# Substitutions in a minibinder against a TonB C-terminal domain-containing protein

The target was a TonB C-terminal domain-containing protein from Verrucomicrobiota.

Target sequence: MTMSRAKALAINAPRPQYPYEARSRHVTGSGVCVVTVDAASGNVTGASMTQSIGNSMLDDAALSAFRQWRFRPGTVSKVSIPITFTMTGASY

Starting minibinder sequence: MSKKEFNKKLDFFYKFALNEMRENGVSRKKRRRFKRKYRRLRRRAKRRFRKLGGSEDKKDNHFSKVKVKIDKLLDLALGDKAFIIKV

A model of the two together, with the target as the first chain:
Amino acid sequence: MTMSRAKALAINAPRPQYPYEARSRHVTGSGVCVVTVDAASGNVTGASMTQSIGNSMLDDAALSAFRQWRFRPGTVSKVSIPITFTMTGASY
Amino acid sequence: MSKKEFNKKLDFFYKFALNEMRENGVSRKKRRRFKRKYRRLRRRAKRRFRKLGGSEDKKDNHFSKVKVKIDKLLDLALGDKAFIIKV
Repeated sequence: MTMSRAKALAINAPRPQYPYEARSRHVTGSGVCVVTVDAASGNVTGASMTQSIGNSMLDDAALSAFRQWRFRPGTVSKVSIPITFTMTGASY
Repeated sequence: MSKKEFNKKLDFFYKFALNEMRENGVSRKKRRRFKRKYRRLRRRAKRRFRKLGGSEDKKDNHFSKVKVKIDKLLDLALGDKAFIIKV
């Protein structure tokens, strides 16, 4: 079984939380987040939605989580993360 | 997970994979090979989805397994390119 390489290289990878307001209103969607990583430290230095999920609360939830990610030093400098929110949670 | 949602999630991750291959300079030949293997995977995945009946946990687990296979196909096409690291 092949795991996603990003998760295999992530040291700290908190999951995006489905905002209560968005979940109660059944707001769903899909998008892409790009994170920049300082390769020397492994710290995420920036995050932006290159494809919006279609809702600002969901975009913010994704950005909030992925900004806290940390990768093994010396492995990556840029990661594209596809994410989908459905009523069962976030898939990435 | 409804049949419609399952198909939409498959299509989303497929389109993401195609875009990643293009942005990372993967050859047209390798992209076509990915598309061929994906079509077989998609067909089998949809067939199995129908057989799972009403169990939401089994359907979610099934999608997770299919996504791992899509990721593996993408990893093979990308090789060691730095921009292929996905969650």

All structures were computed, and the effects on binding are predictions drawn from them that have not been tested by experiment.

## Step 1: p.Ala82Lys

The loop substitution p.Ala82Lys scored level with the starting design, which remained the parent sequence. Neither alanine nor lysine made a lasting contact with the target, which probably explains why the added length and charge were tolerated. Elsewhere, binder Phe13 gained packing against target Thr84, and binder Asp60 against target Thr88, without evident benefit.

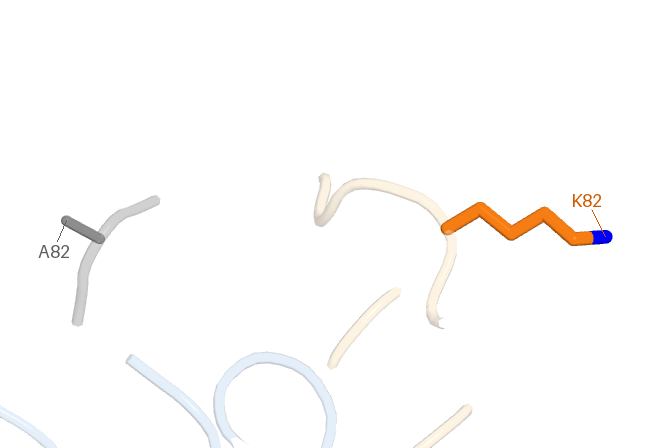
Close-up of p.Ala82Lys, with the old side chain gray and the new one orange; target residues, otherwise blue, are too distant to be drawn. Here and below, any dashes link polar atoms that lie close in one sampled model; the description keeps to bonds found in a majority of the models.

## Step 2: p.Phe12Leu

In the first helix, p.Phe12Leu was expected to reduce affinity greatly and was discarded. The phenylalanine had rested against Ser30, Gly31 and Pro82 in the target's strands, whereas the leucine variant could not be placed reliably. Glycine leaves the backbone of a strand exposed, and a flat ring plausibly covers such a surface better than a branched side chain.

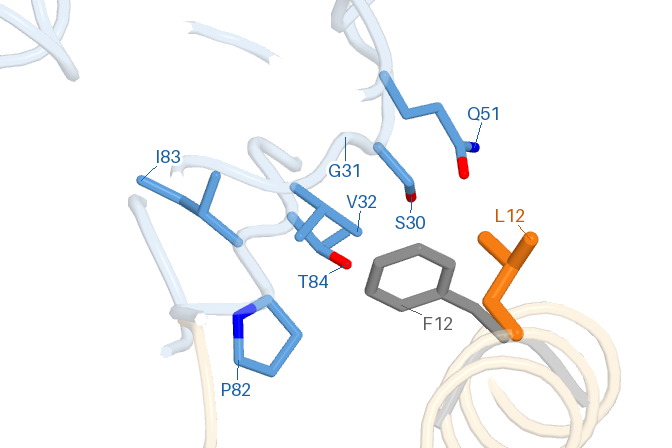
The p.Phe12Leu variant laid onto the parent pose, near target Ser30, Gly31 and Pro82.

## Step 3: p.Phe12Thr

At the same position, p.Phe12Thr scored far below the parent sequence and was not kept. No dependable model of the complex emerged. Being small and partly polar, threonine presumably could not span target Ser30, Gly31 and Pro82 as the ring had, and its β-branching is also poorly suited to a helix.

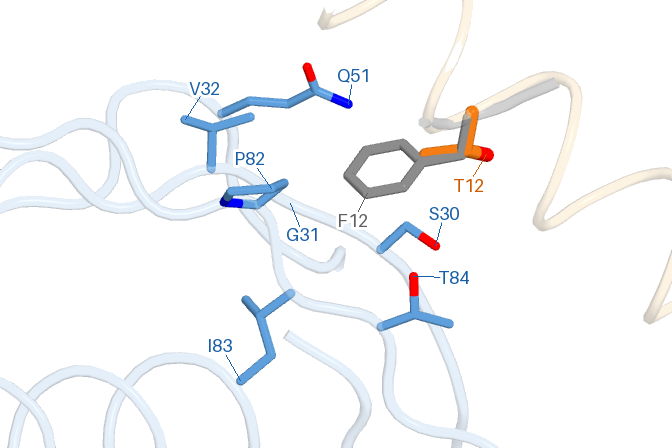
The p.Phe12Thr variant on the parent pose, facing target Ser30, Gly31, Val32 and Pro82.

## Step 4: p.Ile84Val

Predicted affinity was essentially unchanged by p.Ile84Val, and the parent sequence was retained. This binder loop position had no persistent target contact with either residue, so removing a methyl group probably cost little. Binder Phe13 again picked up packing against target Thr84.

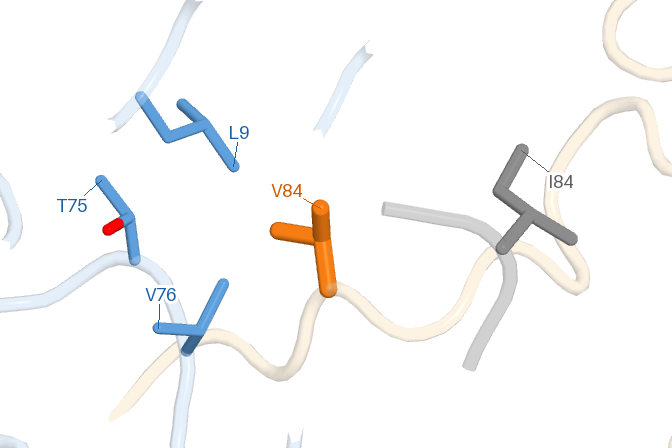
The site of p.Ile84Val, with target Leu9, Thr75 and Val76.

## Step 5: p.Phe12Leu + p.Lys86Thr

The pair p.Phe12Leu + p.Lys86Thr scored far below the parent sequence and was dropped. Lys86, in the binder's strand, had only grazed target Ser80, and the variant's binding mode was uncertain. Because the leucine substitution had been very damaging alone, loss of the ring over target Gly31 and Pro82 could account for the result, and threonine offered no rescue.

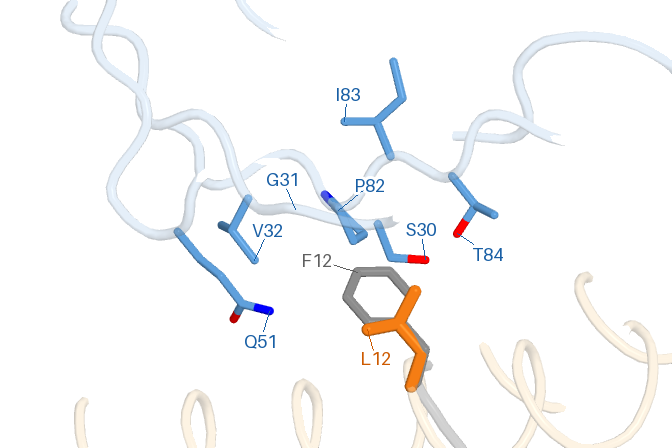
The p.Phe12Leu substitution of this pair on the parent pose, beside target Ser30, Gly31 and Pro82.

## Step 6: p.Asp75Glu

In the third helix, p.Asp75Glu was expected to reduce affinity, so aspartate stayed. It had packed against Arg5 in a target helix, but the glutamate variant gave no trustworthy arrangement to compare. Since the charge was preserved, the extra length may have been the difficulty.

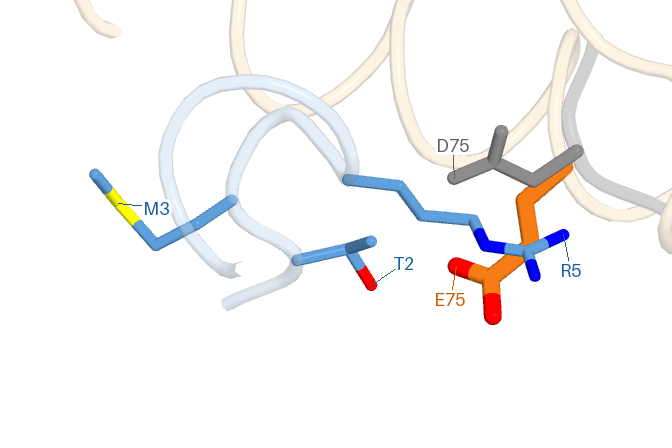
The p.Asp75Glu variant on the parent pose, with target Thr2, Met3 and Arg5.

## Step 7: p.Lys9His + p.Asp75Ser

Together, p.Lys9His + p.Asp75Ser scored about the same as the parent sequence and were not carried forward. In the first helix, Lys9 had packed against target Thr86 and hydrogen-bonded to target Ser91; histidine instead bonded to target Ser30 and lay against target Thr84. Serine at binder position 75 only brushed target Thr2 and Arg5.

The binder shifted, bringing its Glu5, Phe12 and Asp60 into contact with target Thr28, Gln51 and Thr88, respectively, while its Phe13 left target Pro82. These gains and losses may have cancelled.

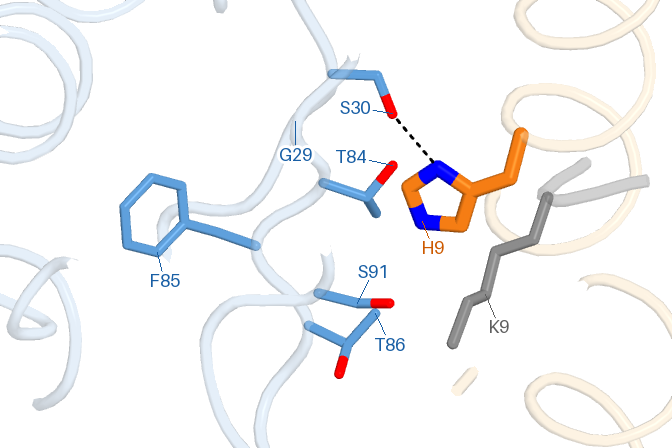
The p.Lys9His substitution among target Ser30, Thr84, Thr86 and Ser91.

## Step 8: p.Glu20Thr

With p.Glu20Thr, the design scored below the parent sequence and was set aside. Glutamate had reached from the first helix to form a hydrogen bond with target Ser80. Threonine may be too short to do the same, although the modeled complex was too uncertain to confirm this.

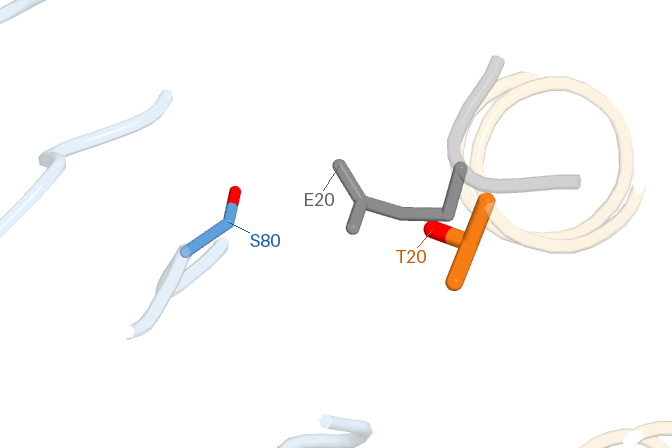
The p.Glu20Thr substitution opposite target Ser80.

## Step 9: p.Asp75Asn + p.Lys86Phe

The combination p.Asp75Asn + p.Lys86Phe was expected to enhance affinity greatly and became the parent sequence. Where lysine had scarcely met target Ser80, binder Phe86 packed against target Pro82, whose nonpolar ring is a natural partner for an aromatic side chain. Binder Asn75 made only glancing contact with target Ser4 and Arg5.

As the binder repositioned, its Asp80 formed a salt bridge with target Arg5, and its Lys9 and Phe83 gained packing against target Thr84 and Ala6, respectively. This step alone could not divide the credit between the substitutions.

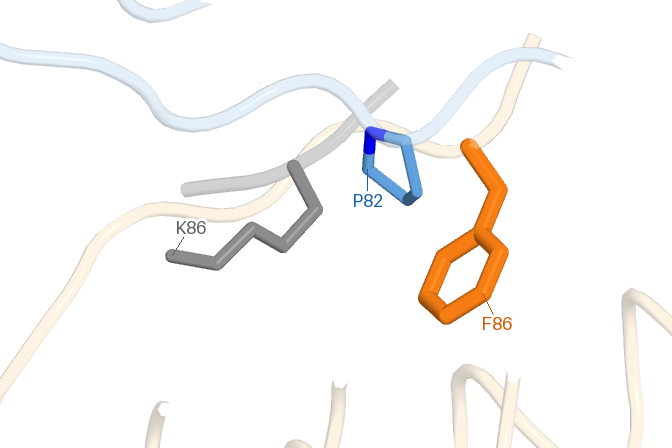
The p.Lys86Phe substitution beside target Pro82, with the old binder laid onto the new pose.

## Step 10: p.Phe83Asp

The loop substitution p.Phe83Asp scored far below the new parent sequence and was rejected. Phenylalanine had nestled against target Arg5, Ala6, Val76 and Val79, with a backbone hydrogen bond to target Ser80. Aspartate kept only the Val76 packing and bonded to target Ser77. Binder Lys9 and Asp71 also lost their packing, and new contacts at the binder's C terminus did not compensate. A small, charged group probably suited this largely nonpolar patch poorly.

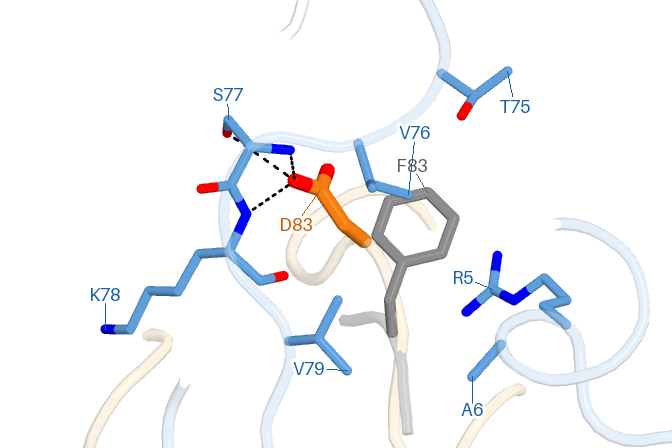
The p.Phe83Asp substitution with target Arg5, Ala6, Val76, Ser77 and Val79.

## Step 11: p.Asn75Thr + p.Phe83Lys

A large reduction in affinity was expected from p.Asn75Thr + p.Phe83Lys, and neither was kept. Threonine, like asparagine, only skimmed target Arg5, while lysine replaced the ring's broad packing with a faint contact to target Val76. The binder moved, gaining a hydrogen bond from its Lys67 to target Ser91 but losing packing through its Lys9 and Asp71. Removal of the ring was a likely cause given step 10, although threonine may have contributed.

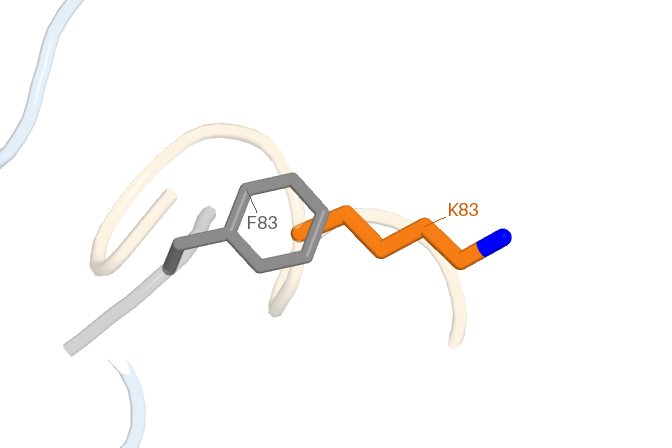
The p.Phe83Lys substitution in the new pose, with no target residue near enough to be drawn.

## Step 12: p.Ile85Asp

In the binder's strand, p.Ile85Asp scored far below the parent sequence and was abandoned. Isoleucine had packed against target Ala6, Lys7, Trp69, Phe71 and Val79, while its backbone paired with target Ser80. The aspartate variant had no well-defined placement. Burying a carboxylate among aromatic and aliphatic groups is costly, and aspartate also favors strands less than isoleucine does; either effect could have mattered.

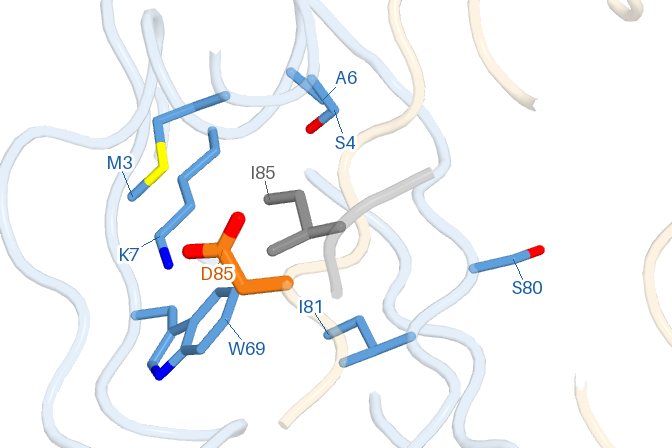
The p.Ile85Asp variant on the parent pose, near target Ala6, Lys7, Trp69 and Ser80.

## Step 13: p.Glu56Leu + p.Phe83Trp

Combining p.Glu56Leu + p.Phe83Trp was expected to reduce affinity sharply, and the parent sequence stood. In the third helix, leucine lost the marginal contact that glutamate had made with target Thr88. Tryptophan lay against target Leu9 in place of phenylalanine's partners. Binder Lys67 and Asn75 gained contacts, but the salt bridge from binder Asp80 to target Arg5 disappeared, as did the backbone hydrogen bond from binder Ile84 to target Ser4. The larger ring may have displaced the loop, though its effect was not isolated.

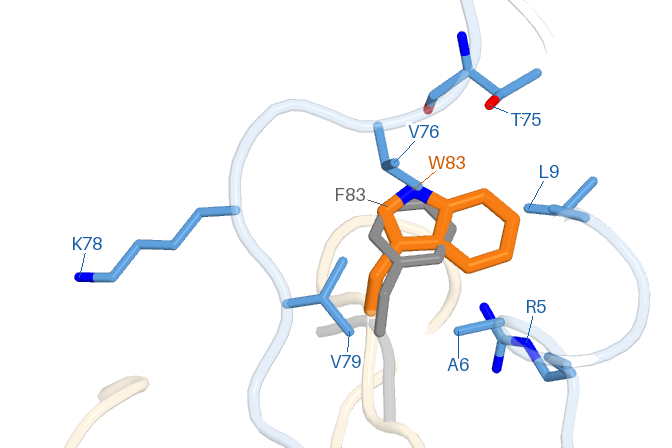
The p.Phe83Trp substitution among target Arg5, Ala6, Leu9, Val76 and Val79.

## Step 14: p.Phe12Tyr

The p.Phe12Tyr variant scored far below the parent sequence and was not adopted. Binder Phe12 had covered target Ser30, Gly31, Val32 and Pro82, and with tyrosine the complex could not be modeled with confidence. Aromatic character alone thus seemed insufficient, perhaps because the added hydroxyl lacked room or a hydrogen-bonding partner.

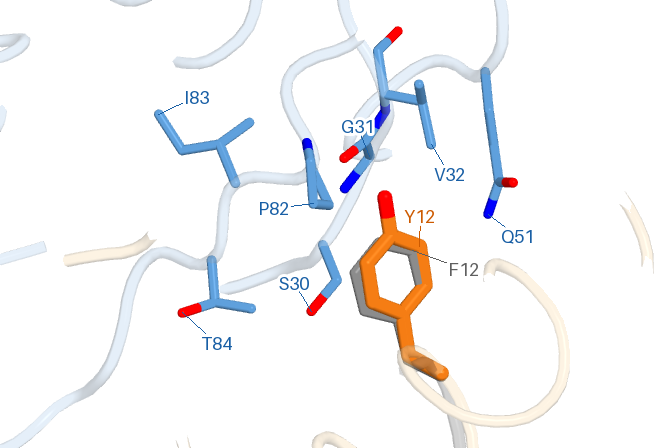
The p.Phe12Tyr variant on the parent pose, over target Ser30, Gly31, Val32 and Pro82.

## Step 15: p.Phe12Asn

Affinity was expected to fall steeply with p.Phe12Asn, so phenylalanine was retained. The variant found no reliable orientation on the target. A short, polar amide would probably leave the surface around target Gly31, Val32 and Pro82 poorly covered, in keeping with the results for the other nonaromatic replacements.

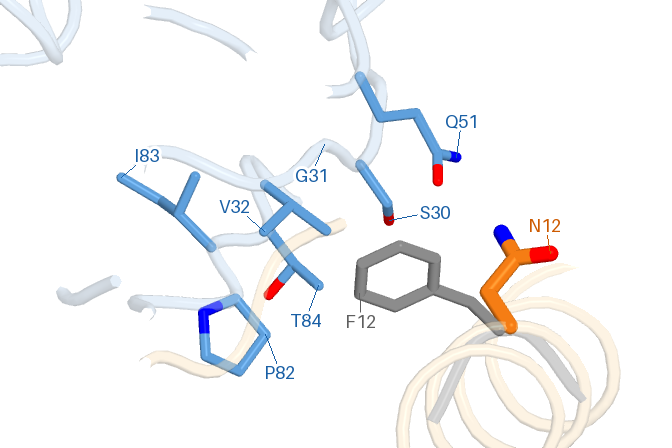
The p.Phe12Asn variant on the parent pose, alongside target Gly31, Val32 and Pro82.

## Step 16: p.Lys72Arg

In the third helix, p.Lys72Arg scored far below the parent sequence and was discarded. Lysine had packed against target Thr2, whereas arginine held no stable contact. Binder Asp71 and Ile84 also lost their interactions with target Ser4, and binder Val87 parted from target Phe66. The bulkier guanidinium group may have fitted poorly beside the target's N terminus, but the contacts only partly explain so large an effect.

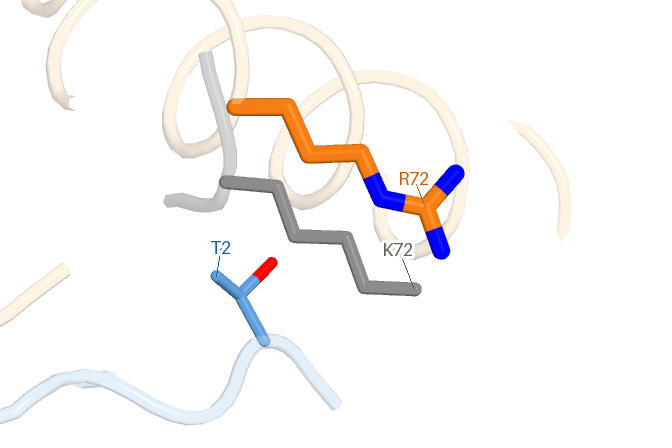
The p.Lys72Arg substitution next to target Thr2.

## Step 17: p.Phe86Lys

The reversion p.Phe86Lys was expected to reduce affinity greatly and was not retained. Packing against target Pro82 gave way to a slight touch on target Thr75. The binder shifted, its Glu20 replacing its Asp80 as the salt-bridge partner of target Arg5, and its Phe83 leaving target Arg5 and Ala6. Because binder Asn75 was still present, this step isolated position 86 and indicated that the gain in step 9 depended on phenylalanine.

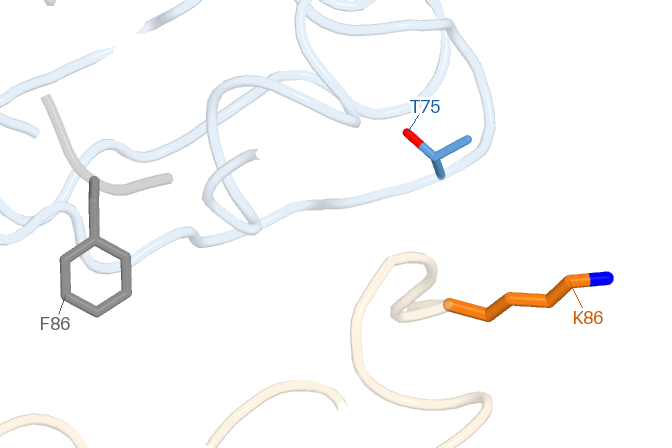
The p.Phe86Lys substitution near target Thr75, with the old binder laid onto the new pose.

## Step 18: p.Lys9Ile

With p.Lys9Ile in the first helix, the design scored above the parent sequence and replaced it. Isoleucine kept the packing against target Thr84 and gave up that against Thr86. A compact nonpolar side chain may suit the threonine methyl group better than lysine does.

The binder also settled differently: its Glu5 packed against target Thr28 and hydrogen-bonded to target Thr86, and its Phe12 reached target Gln51. Meanwhile, binder Phe83 lost contact with target Arg5 and Val76, along with its backbone bond to target Ser80. The benefit may therefore reflect the wider rearrangement as much as local packing.

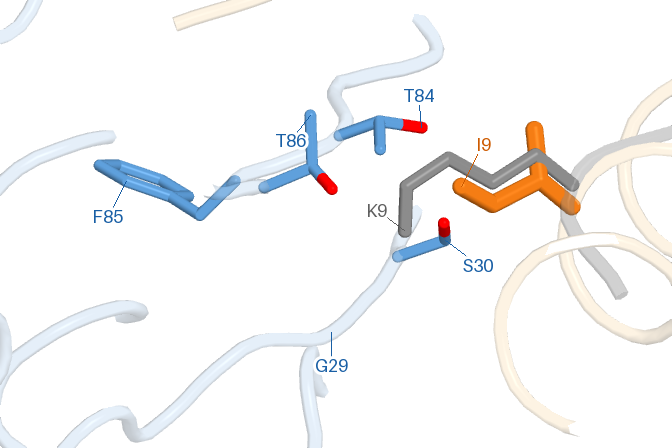
The p.Lys9Ile substitution with target Ser30, Thr84 and Thr86.

## Step 19: p.Asp57Gly + p.Ala82Pro

The pair p.Asp57Gly + p.Ala82Pro scored far below the parent sequence and was rejected. Glycine removed light contacts between the third helix and target Gly89 and Ser91. In the loop, alanine had brushed target Ser4, Arg5 and Ala6, and proline lay just as loosely by target Ala6, Val76, Lys78 and Ser80. Neighboring binder Phe83 lost its packing against target Phe71 and Val79. Proline may have constrained the loop, or glycine weakened the helix, but their effects could not be separated.

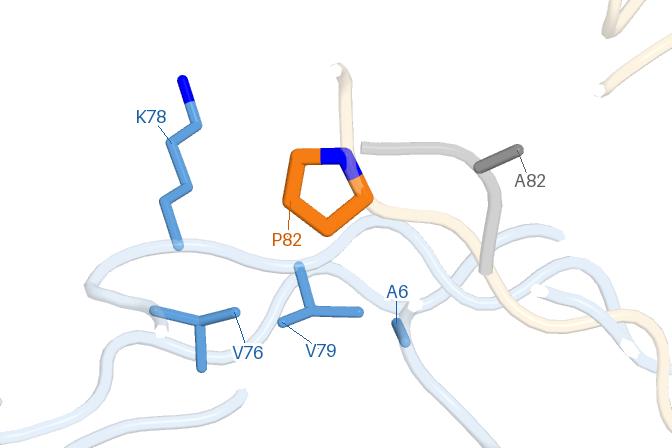
The p.Ala82Pro substitution in the new pose, with target Ala6, Val76, Lys78 and Val79.

## The final design: p.Lys9Ile + p.Asp75Asn + p.Lys86Phe

The best design was the one from step 18. It scored far above the starting design, and its interface was predicted with confidence.

Final sequence: MSKKEFNKILDFFYKFALNEMRENGVSRKKRRRFKRKYRRLRRRAKRRFRKLGGSEDKKDNHFSKVKVKIDKLLNLALGDKAFIIFV

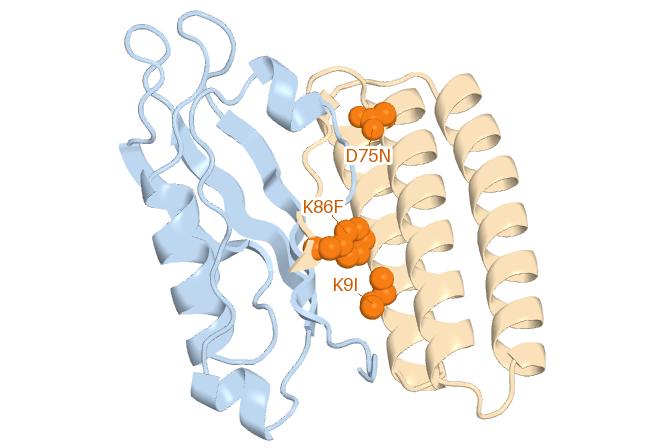
The whole final complex, with the target pale blue, the binder pale orange and the side chains introduced by p.Lys9Ile + p.Asp75Asn + p.Lys86Phe as orange spheres.

## What the predictions favored

The predictions favored a helix that laid nonpolar side chains across the target's strands. Binder Phe12 covered the surface around target Gly31, Val32 and Pro82, supported by binder Phe13 and Phe16, and leucine, threonine, tyrosine and asparagine were all strongly disfavored in its place. At binder position 9, isoleucine was preferred to lysine against target Thr84. Long polar side chains flanked this patch, with binder Glu5 hydrogen-bonding to target Thr28 and Thr86, and binder Glu20 to target Ser80.

They also favored a hydrophobic loop and strand that extended the target's sheet. In the final model, the backbones of binder Ile85 and Val87 paired with target Pro82, Thr84 and Thr86, while their side chains packed into a surface including target Pro16, Tyr18, Phe66 and Trp69. Binder Phe83 lay among target Ala6, Leu9, Trp69, Phe71, Val79 and Ile81. Phenylalanine was strongly preferred to lysine at binder position 86, although its partners changed from target Pro82 to Thr2 and Thr84, leaving the preference clearer than its structural cause.

Near the target's N terminus, lysine was favored over arginine at binder position 72 and aspartate over glutamate at 75; the final Asn75 bonded to the backbone of target Arg5, but had no separately demonstrated benefit. Binder positions 82 and 84 tolerated lysine and valine, respectively, in the starting design. Above all, the predictions argued against replacing binder Phe12 and against placing charge at binder positions 83, 85 or 86.